Substitutions in a minibinder against an arginase family protein

The target was an arginase family protein from Kribbella sancticallisti, possibly a single domain of it. Its binding site comprised a stretch of β-sheet, a neighbouring helix and the loops around them. All structures and binding outcomes described here were computed, and none was checked by experiment.

Target sequence: DVRALAGDVPLVEPGDVLVLGDADGPRRQLAGAAEASIAIPDARVFDASAIRAAGVEMVADRMAALIERENMPFWLHLDIDVVDGSVMPAVSFPVSGGLDWGELDVLLRPIGRDHRLAGVSLAGLNVDRDPGREYTAQVAEVLTSLLA

Starting binder, 76 residues: MSKVLEDYEVEFTEDDDGNPVLILTPKDGSAGSPPIDFEKDEDGNYIAILYFKKSKKLYKIYKDKKKNEYKIEPLN

In silico complex, binder last:
């Protein structure tokens, strides 16, 4: 139901945000004090659990449908801890049950080809846990491949 | 290094709770970014990580505490 995805969204700045990963997750708990006050609509937030439950193809289709309905430039906020901690350990809060790189590829493919994608912000990446920067380079390589 | 941001007006500000946010507004008048949150690293420094298709690189944006100003550097 495409309309339900947008129905409760407060009006936000142009360049709507698609959020992958846990936007409210452990970073807010570890930050301790104030959390970001900017409301991201639930219909536009897909954490790893929700992605697993619906399947990566279904979520990708929902994101593509949302992009077409809104027909506006948008930003992708990618929390890389949506990728399983055994696959991507260079994160502040590794989780089990996350995606592998192939699943992320499927998920991002419709977004990466869309001319309305204006930019990507990344959360979760911890360069202090990546001293050789091999995982940082891998993330950059994945994004370069998918967002052609 | 700052070439990736040359097409943008860059605003460093705070949300209603006082948390730092970054706003990018394209100079060509097209729609700008939403407020982009900073995260704390293990030392308590605020950082934001962005990917730009034009450069095909990840960038770290952080506050230089000595100069009380924000800086950007590529990560790859």
């Amino acid at each position: 139901d495409v309309r339900a995805l947008a129905g409760d969204v407060p009006l936000v700045e142009p360049g709507d945000v698609l959020v992958l990963g846990d936007a409210d997750g452990p970073r807010r708990q570890l930050a301790g004090a104030a959390e970001a006050s900017i409301a991201i609509p639930d219909a536009r937030v897909f954490d790893a659990s929700a992605i697993r439950a619906a399947g990566v193809e279904m979520v990708a289709d929902r994101m593509a449908a949302l992009i077409e309905r809104e027909n506006m430039p948008f930003w992708l906020h990618l929390d890389i801890d949506v990728v399983d901690g055994s696959v991507m350990p260079a994160v502040s809060f590794p989780v089990s049950g996350g995606l592998d790189w192939g699943e992320l590829d499927v998920l991002l493919r419709p977004i990466g080809r869309d001319h309305r994608l204006a930019g990507v912000s990344l959360a979760g990446l911890n360069v202090d846990r990546d001293p050789g920067r091999e995982y940082t380079a891998q993330v950059a390589e994945v994004l370069t491949s998918l967002l052609a | 290094m700052s070439k990736v941001l040359e097409d943008y007006e860059v605003e460093f500000t705070e949300d209603d709770d006082g948390n730092p946010v970054l706003i990018l507004t394209p100079k060509d008048g097209s729609a700008g970014s939403p407020p982009i949150d900073f995260e704390k690293d293990e030392d308590g420094n605020y950082i934001a990580i962005l990917y730009f298709k034009k450069s095909k690189k990840l960038y770290k944006i952080y506050k230089d505490k000595k100069k009380n100003e924000y800086k950007i550097e590529p990560l790859n």

In the starting model, the binder's fourth strand made backbone hydrogen bonds with target Val120 and Leu122, while a binder loop lay against target Trp75. Each candidate was made from and compared with the template, the best design up to that point.

The first candidate changed tyrosine 8 to valine and lysine 56 to tyrosine. Tyr8, in the binder's second strand, had no lasting contact, and Lys56, in its fifth, rested on target Thr144. Computed binding went down sharply, and the complex could not be placed reliably. A ring at 56 may have fitted poorly against the helix, or losing Tyr8 may have disturbed the binder's fold.

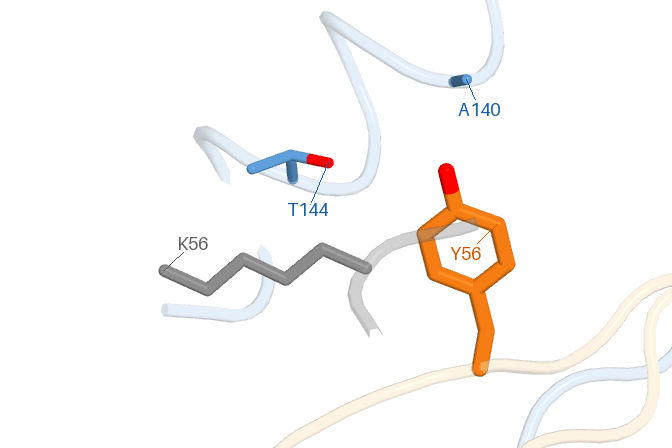
Lysine 56 to tyrosine near target Ala140 and Thr144, overlaid on the template's pose, with the old side chain gray, the new one orange and target residues blue. Dashes in these pictures mark polar contacts in a single prediction; the discussion ignores those that don't recur across predictions.

The second candidate combined serine 33 to glutamate with tyrosine 51 to arginine. Ser33, in a binder loop, touched target Trp75. Tyr51, in the fourth strand, paired with target Val120, packed against Leu143 and Leu147 and hydrogen-bonded to Thr144. Computed binding fell steeply, leaving no dependable pose. Burying a charge among the target's leucines was a plausible cause, although the glutamate could have contributed.

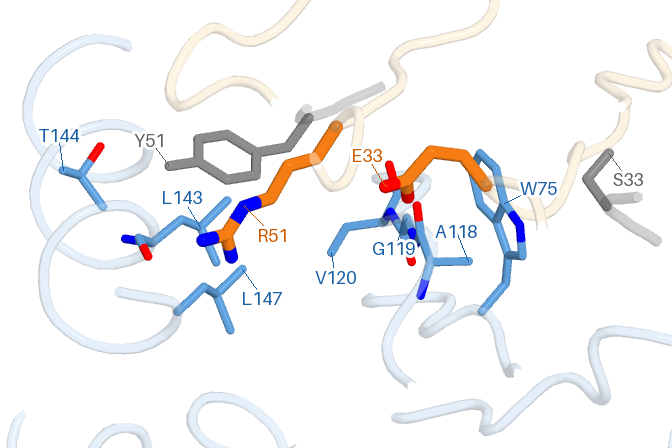
Tyrosine 51 to arginine and serine 33 to glutamate, overlaid on the template's pose, with target Trp75, Val120, Leu143 and Leu147.

Next came glycine 32 to tyrosine, at a loop position with no steady contact, and lysine 56 to leucine, beside target Thr144. Computed binding went down. In a shifted pose, Tyr32 reached target Leu11 and Val12 and Leu56 met target Leu143, but binder Tyr51 lost its hydrogen bond to target Thr144 and binder Ile36 left target Trp75. The added hydrophobic contacts apparently did not repay the rearrangement.

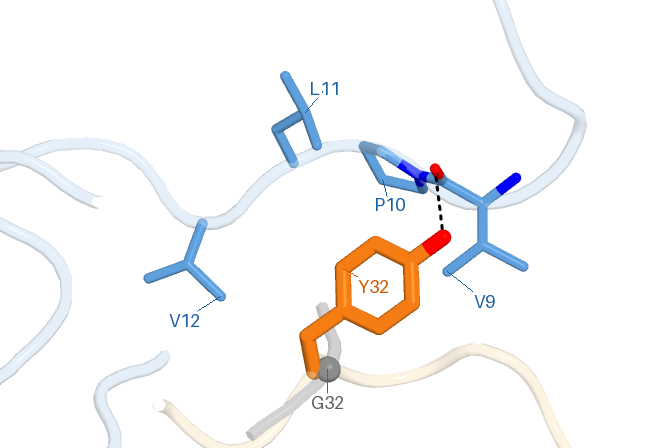
Glycine 32 to tyrosine near target Leu11 and Val12, with the template overlaid on the new pose.

The fourth candidate carried aspartate 16 to tyrosine and isoleucine 49 to leucine. Loop residue Asp16 had no regular partner, whereas Ile49, in the fourth strand, paired with target Leu122 and packed against it and Leu125. Computed binding was essentially unchanged, and the template was retained. Leu49 kept those contacts, as suited a similar hydrophobic side chain, and Tyr16 only grazed target Ala31.

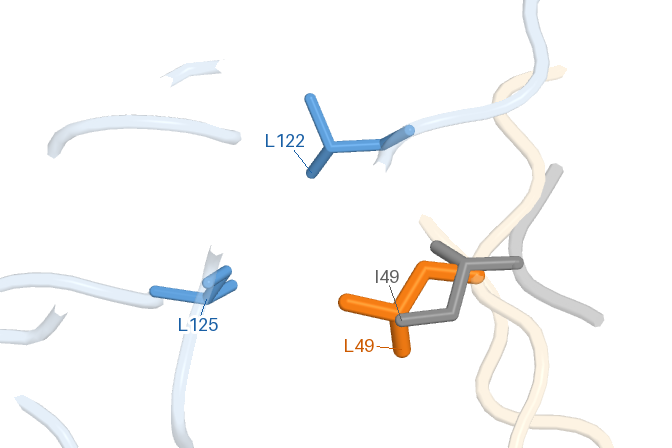
Isoleucine 49 to leucine beside target Leu122 and Leu125.

Glutamate 39 to arginine was then paired with isoleucine 49 to serine, the position against the two target leucines. From a binder loop, Glu39 had formed a salt bridge with target Arg27, touched Ala123 and hydrogen-bonded to the Gly124 backbone. The pair lowered computed binding. Arg39 found no stable partner, and Ser49 kept its contacts with target Leu122 but lost Leu125. Reduced hydrophobic packing was a likely factor, though it could not be separated from the losses at 39.

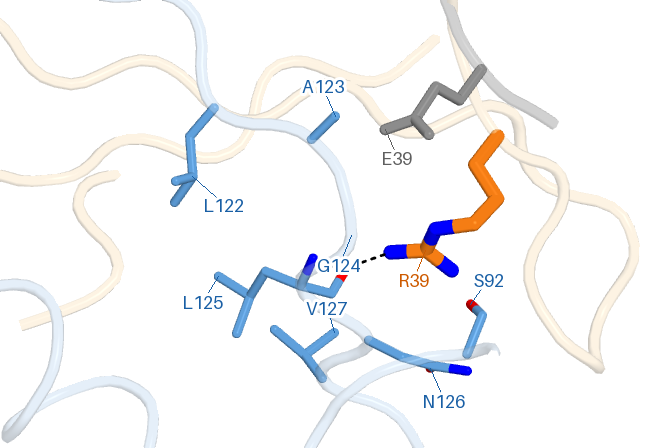
Glutamate 39 to arginine near target Ala123, Gly124 and Leu125.

The sixth candidate repeated aspartate 16 to tyrosine in the free loop, now with isoleucine 49 to glutamate against target Leu122 and Leu125. Computed binding declined. Tyr16 made no lasting contact, and Glu49 retained the backbone pairing and touched both leucines. Because this design differed from the fourth candidate only at 49, the comparison favored leucine over glutamate there, probably because a carboxylate is costly to remove from water.

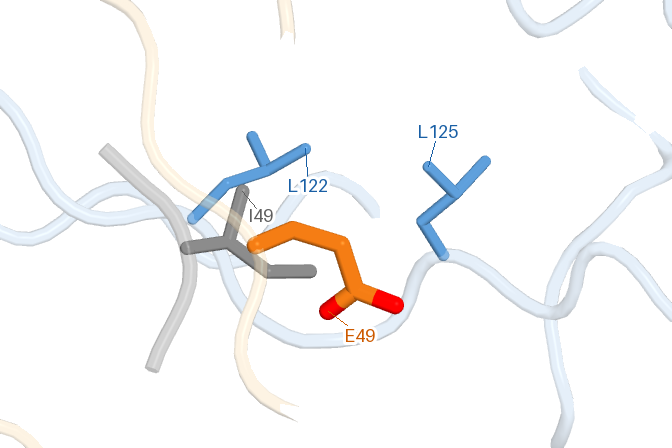
Isoleucine 49 to glutamate beside target Leu122 and Leu125.

Alanine 31 to valine and lysine 56 to asparagine altered a loop residue that brushed target Pro73 and the strand residue on target Thr144. Computed binding held about level. Val31 packed against target Pro73 and Asn56 stayed on Thr144, while binder Tyr51 and Lys53 lost hydrogen bonds to the target. Gains and losses may have cancelled, and neither substitution was kept.

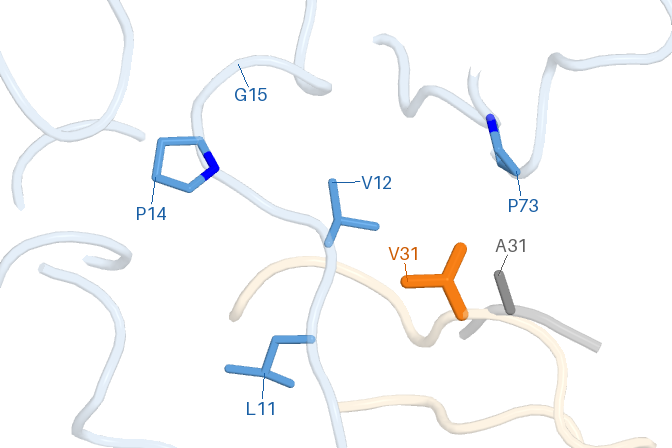
Alanine 31 to valine near target Val12 and Pro73.

The eighth candidate changed isoleucine 36 to valine, in the loop on target Trp75, and leucine 50 to tyrosine, in the fourth strand on target Ser121. Here computed binding went down. The pose shifted, with Tyr50 touching target Trp75 and Ser121 and the Val36 backbone bonding to target Gln29. The larger ring may have competed with the loop for the surface of Trp75.

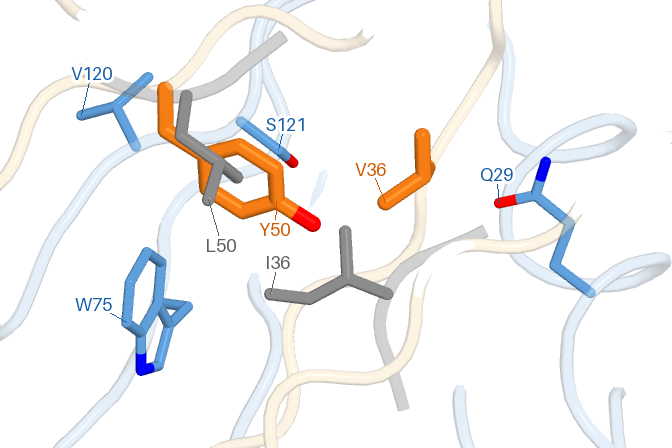
Leucine 50 to tyrosine and isoleucine 36 to valine with target Gln29, Trp75 and Ser121.

Proline 34 to arginine came with glutamate 39 to leucine. The loop proline had lain on target Val17 and Trp75, and the glutamate had engaged target Arg27, Ala123 and Gly124. No clear change in computed binding followed, so the template stayed. In a shifted pose, Arg34 formed a salt bridge with target Asp16 and still touched Trp75, while Leu39 kept only Ala123. The new salt bridge may have offset the lost one.

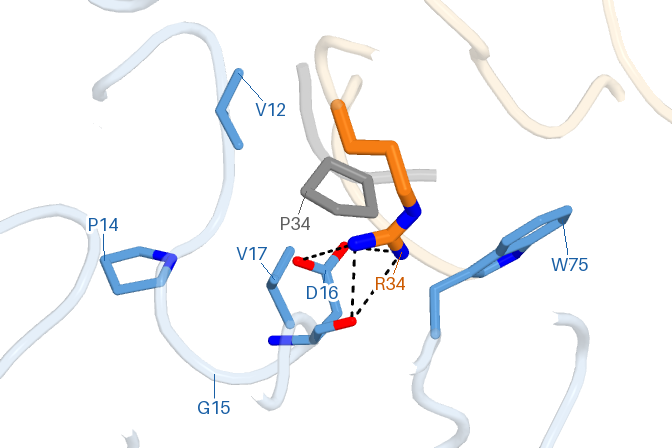
Proline 34 to arginine near target Asp16, Val17 and Trp75.

The tenth candidate introduced glutamate 42 to aspartate and asparagine 76 to serine. Loop residue Glu42 hydrogen-bonded to target Asn126 and formed a salt bridge with Arg129, close to the like charge of Asp128. The binder's terminal Asn76 touched target Ala140. Computed binding stayed about the same, and the pair was not adopted. Asp42 preserved the glutamate's interactions and added a backbone hydrogen bond to target Asp128, while Ser76 only skimmed target Thr136 and Ala140. Both changes were chemically mild, which probably explained the tolerance.

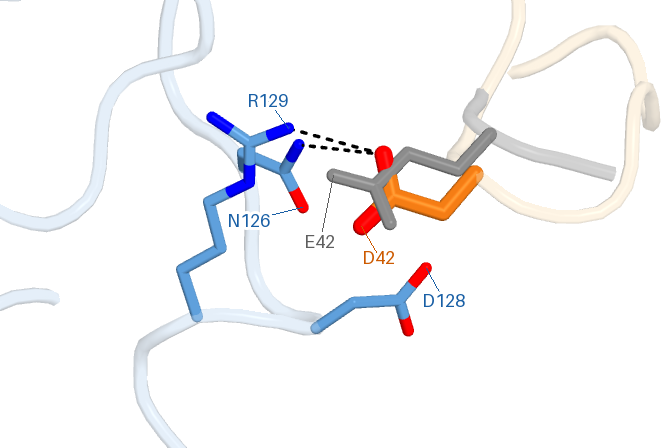
Glutamate 42 to aspartate with target Asn126, Asp128 and Arg129.

Aspartate 16 to leucine and proline 35 to glutamate affected two loop residues without steady target contacts. Computed binding dropped markedly, and no reliable pose emerged. The contacts did not explain this, although the proline may have held its loop in a useful shape.

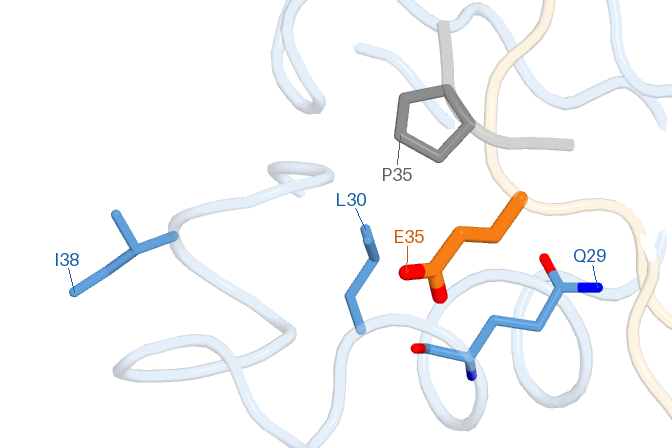
Proline 35 to glutamate near target Gln29, Leu30 and Ile38.

The twelfth candidate joined glutamate 39 to valine, at the salt bridge with target Arg27, and tyrosine 51 to aspartate, against target Leu143, Thr144 and Leu147. Computed binding went far down, with the binder's placement uncertain. Since a hydrophobic residue at 39 had been tolerated in another pairing, the short, charged side chain at 51 was the likelier cause.

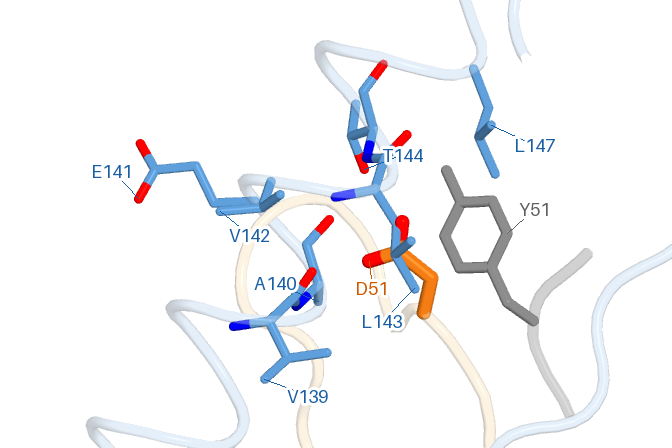
Tyrosine 51 to aspartate, overlaid on the template's pose, near target Leu143, Thr144 and Leu147.

Leucine 50 to isoleucine and lysine 56 to isoleucine replaced the residues on target Ser121 and Thr144, respectively. The result was a large fall in computed binding and no trustworthy pose. Branching near the backbone may have fitted poorly at 50, or position 56 may have needed a polar side chain.

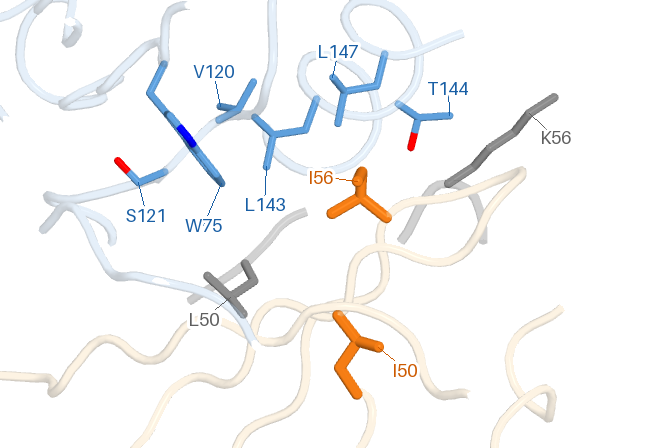
Lysine 56 to isoleucine and leucine 50 to isoleucine with target Trp75, Ser121 and Thr144.

The fourteenth candidate changed serine 33 to threonine, on target Trp75, and tyrosine 51 to phenylalanine, where the tyrosine had hydrogen-bonded to target Val120 and Thr144. Computed binding went down. Phe51 packed against target Leu143, Thr144 and Leu147 but made neither bond. Thr33 stayed on target Trp75, though binder Ile36 lost it. Either the missing hydroxyl or the bulkier loop residue could have been responsible.

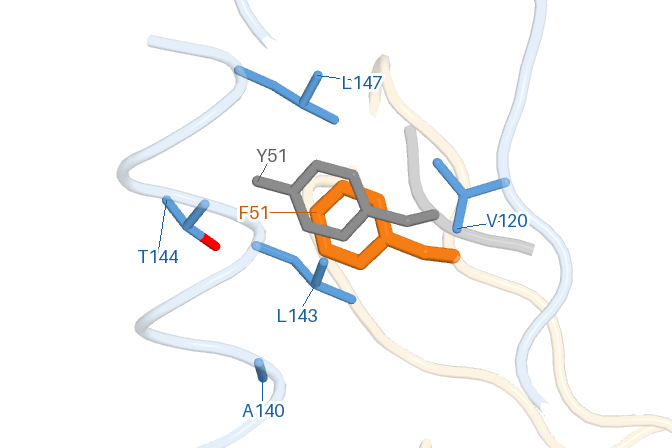
Tyrosine 51 to phenylalanine with target Val120, Leu143, Thr144 and Leu147.

Alanine 31 to leucine and serine 33 to alanine both fell in the loop that lightly touched target Pro73 and rested on Trp75. Together they reduced computed binding. Leu31 reached target Val12 and Ala33 remained on Trp75, but binder Ile36 left Trp75, and binder Lys53 and Leu75 lost hydrogen bonds to the target. The altered loop may have unsettled more distant parts of the interface.

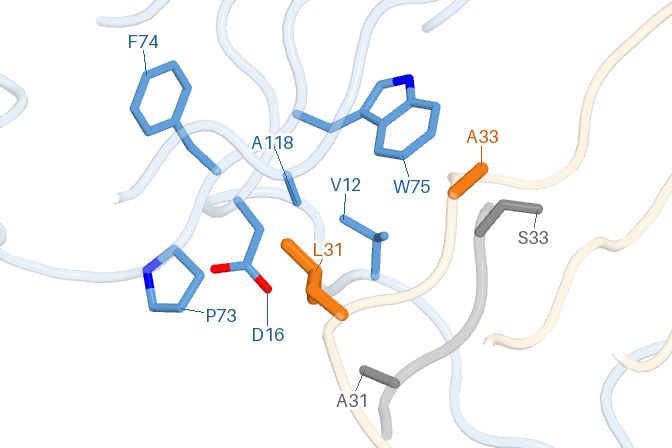
Alanine 31 to leucine and serine 33 to alanine near target Val12, Pro73 and Trp75, with the template overlaid on the new pose.

The sixteenth candidate carried glutamate 42 to glutamine, beside target Asn126, Asp128 and Arg129, and leucine 50 to glutamate, on target Ser121. Computed binding went down heavily, and the model gave no credible arrangement. A charge within the paired strand was a plausible cause, as was removing the charge that had faced target Arg129.

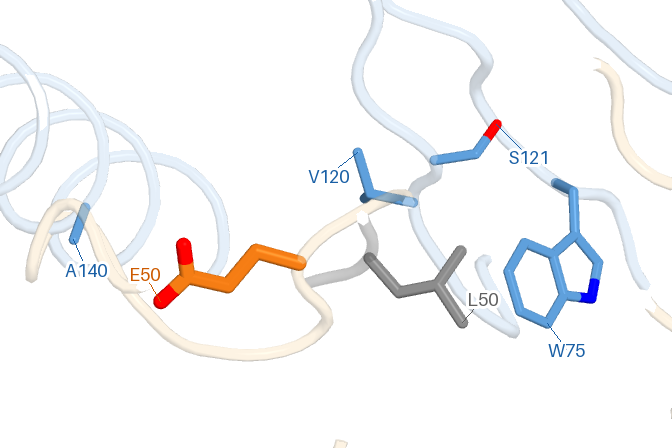
Leucine 50 to glutamate, overlaid on the template's pose, near target Trp75, Val120 and Ser121.

Aspartate 17 to glutamate was tested with leucine 75 to glutamate. Loop residue Asp17 had no steady contact, while Leu75, near the binder's C terminus, packed against target Val127 and bonded through its backbone to Arg133. Computed binding went up, and this candidate became the template. Glu17 remained free, Glu75 touched target Ala140, and the pose shifted. Binder Tyr8 now met target Trp75, binder Glu14 paired with the backbone of target Ala31, and binder Asp15 formed a salt bridge with target Arg28. These gains apparently outweighed the losses, among them the salt bridge from binder Glu42 to target Arg129. The benefit seemed indirect and could not be assigned to either substitution.

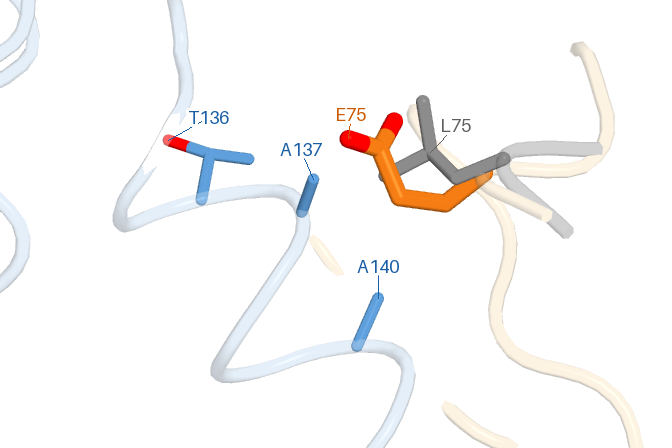
Leucine 75 to glutamate near target Thr136, Ala137 and Ala140, with the earlier binder overlaid on the new pose.

On this template, glutamate 42 to aspartate was combined with lysine 60 to phenylalanine. Glu42 now lay against the like-charged target Asp128 and made a backbone hydrogen bond to it, while Lys60, in the fifth strand, had no lasting contact. Computed binding rose, and both substitutions were carried forward. Phe60 packed against target Thr136 and Ala140, and Asp42 no longer held a contact. Binder Ala31, Pro34 and Pro35 gained contacts with target Trp75, His77 and Leu30, respectively, while some other packing was lost. A ring covering small helix side chains was a plausible benefit, though relief of charge repulsion may also have helped.

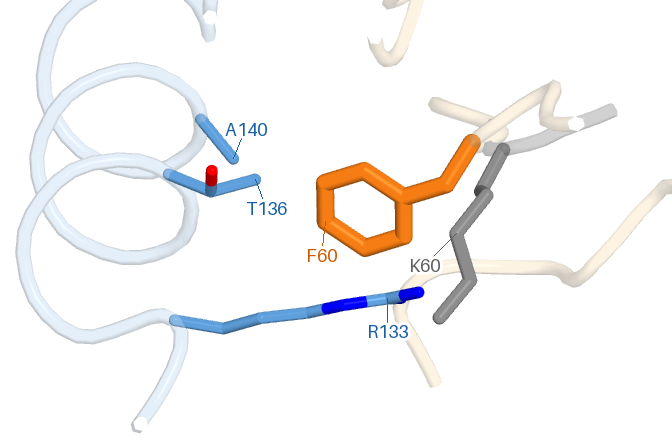
Lysine 60 to phenylalanine with target Arg133, Thr136 and Ala140.

The nineteenth candidate changed glutamate 14 to arginine and tyrosine 46 to phenylalanine. Glu14, in the second strand, paired with target Ala31, and Tyr46, in the fourth, hydrogen-bonded to target Ser92 and touched Asn126. Computed binding went down, leaving the template in place. Arg14 had no stable contact, Phe46 kept only Asn126, and binder Ala31 lost target Phe74 and Trp75. The missing hydrogen bonds probably mattered, but their separate effects were not resolved.

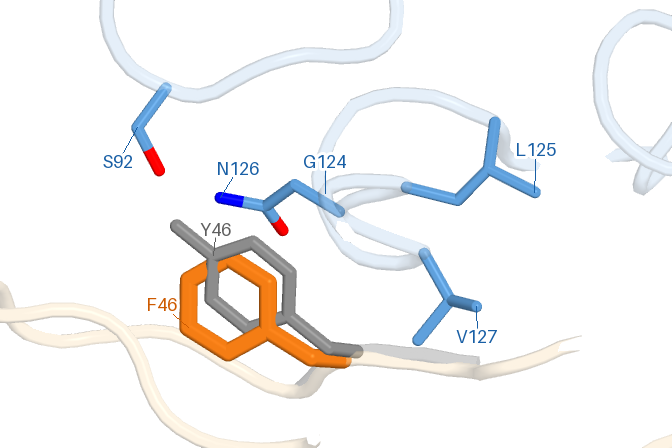
Tyrosine 46 to phenylalanine near target Ser92 and Asn126.

The best design was therefore the eighteenth candidate, carrying aspartate 17 to glutamate, glutamate 42 to aspartate, lysine 60 to phenylalanine and leucine 75 to glutamate. Its computed binding was far above that of the starting binder, and its interface was predicted with confidence.

Final sequence: MSKVLEDYEVEFTEDDEGNPVLILTPKDGSAGSPPIDFEKDDDGNYIAILYFKKSKKLYFIYKDKKKNEYKIEPEN

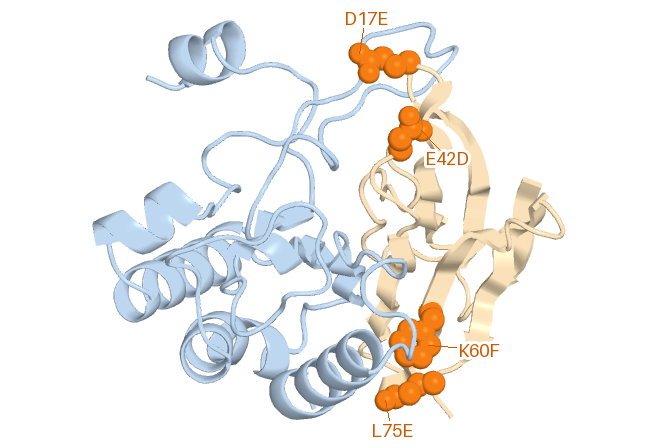
The whole final complex, with the target pale blue, the binder pale orange and the side chains that differ from the start as orange spheres.

Overall, the predictions favored a binder anchored by backbone pairing, with its Ile47, Ile49 and Tyr51 bonded to target Leu125, Leu122 and Val120. Along that strand they favored isoleucine or leucine at 49, leucine at 50 and tyrosine at 46 and 51. On the target helix, the best model placed binder Leu58 and Phe60 over Ala140. Target Trp75 was covered by binder Tyr8, Leu24 and Phe52 and by the small loop residues Ala31, Ser33 and Pro34. Binder Asp15 and Asp37 supplied negative charge to target Arg28, and binder positions 14 and 16 added further backbone pairing.

The predictions disfavored candidates with a charge at binder positions 49 to 51, serine at 49, a bulky hydrophobic or aromatic residue at 56, or a replacement for Ser33 or Pro35. Because substitutions came in pairs, most of these preferences remained inferences, and the best supported was for a hydrophobic side chain over an acidic one at 49.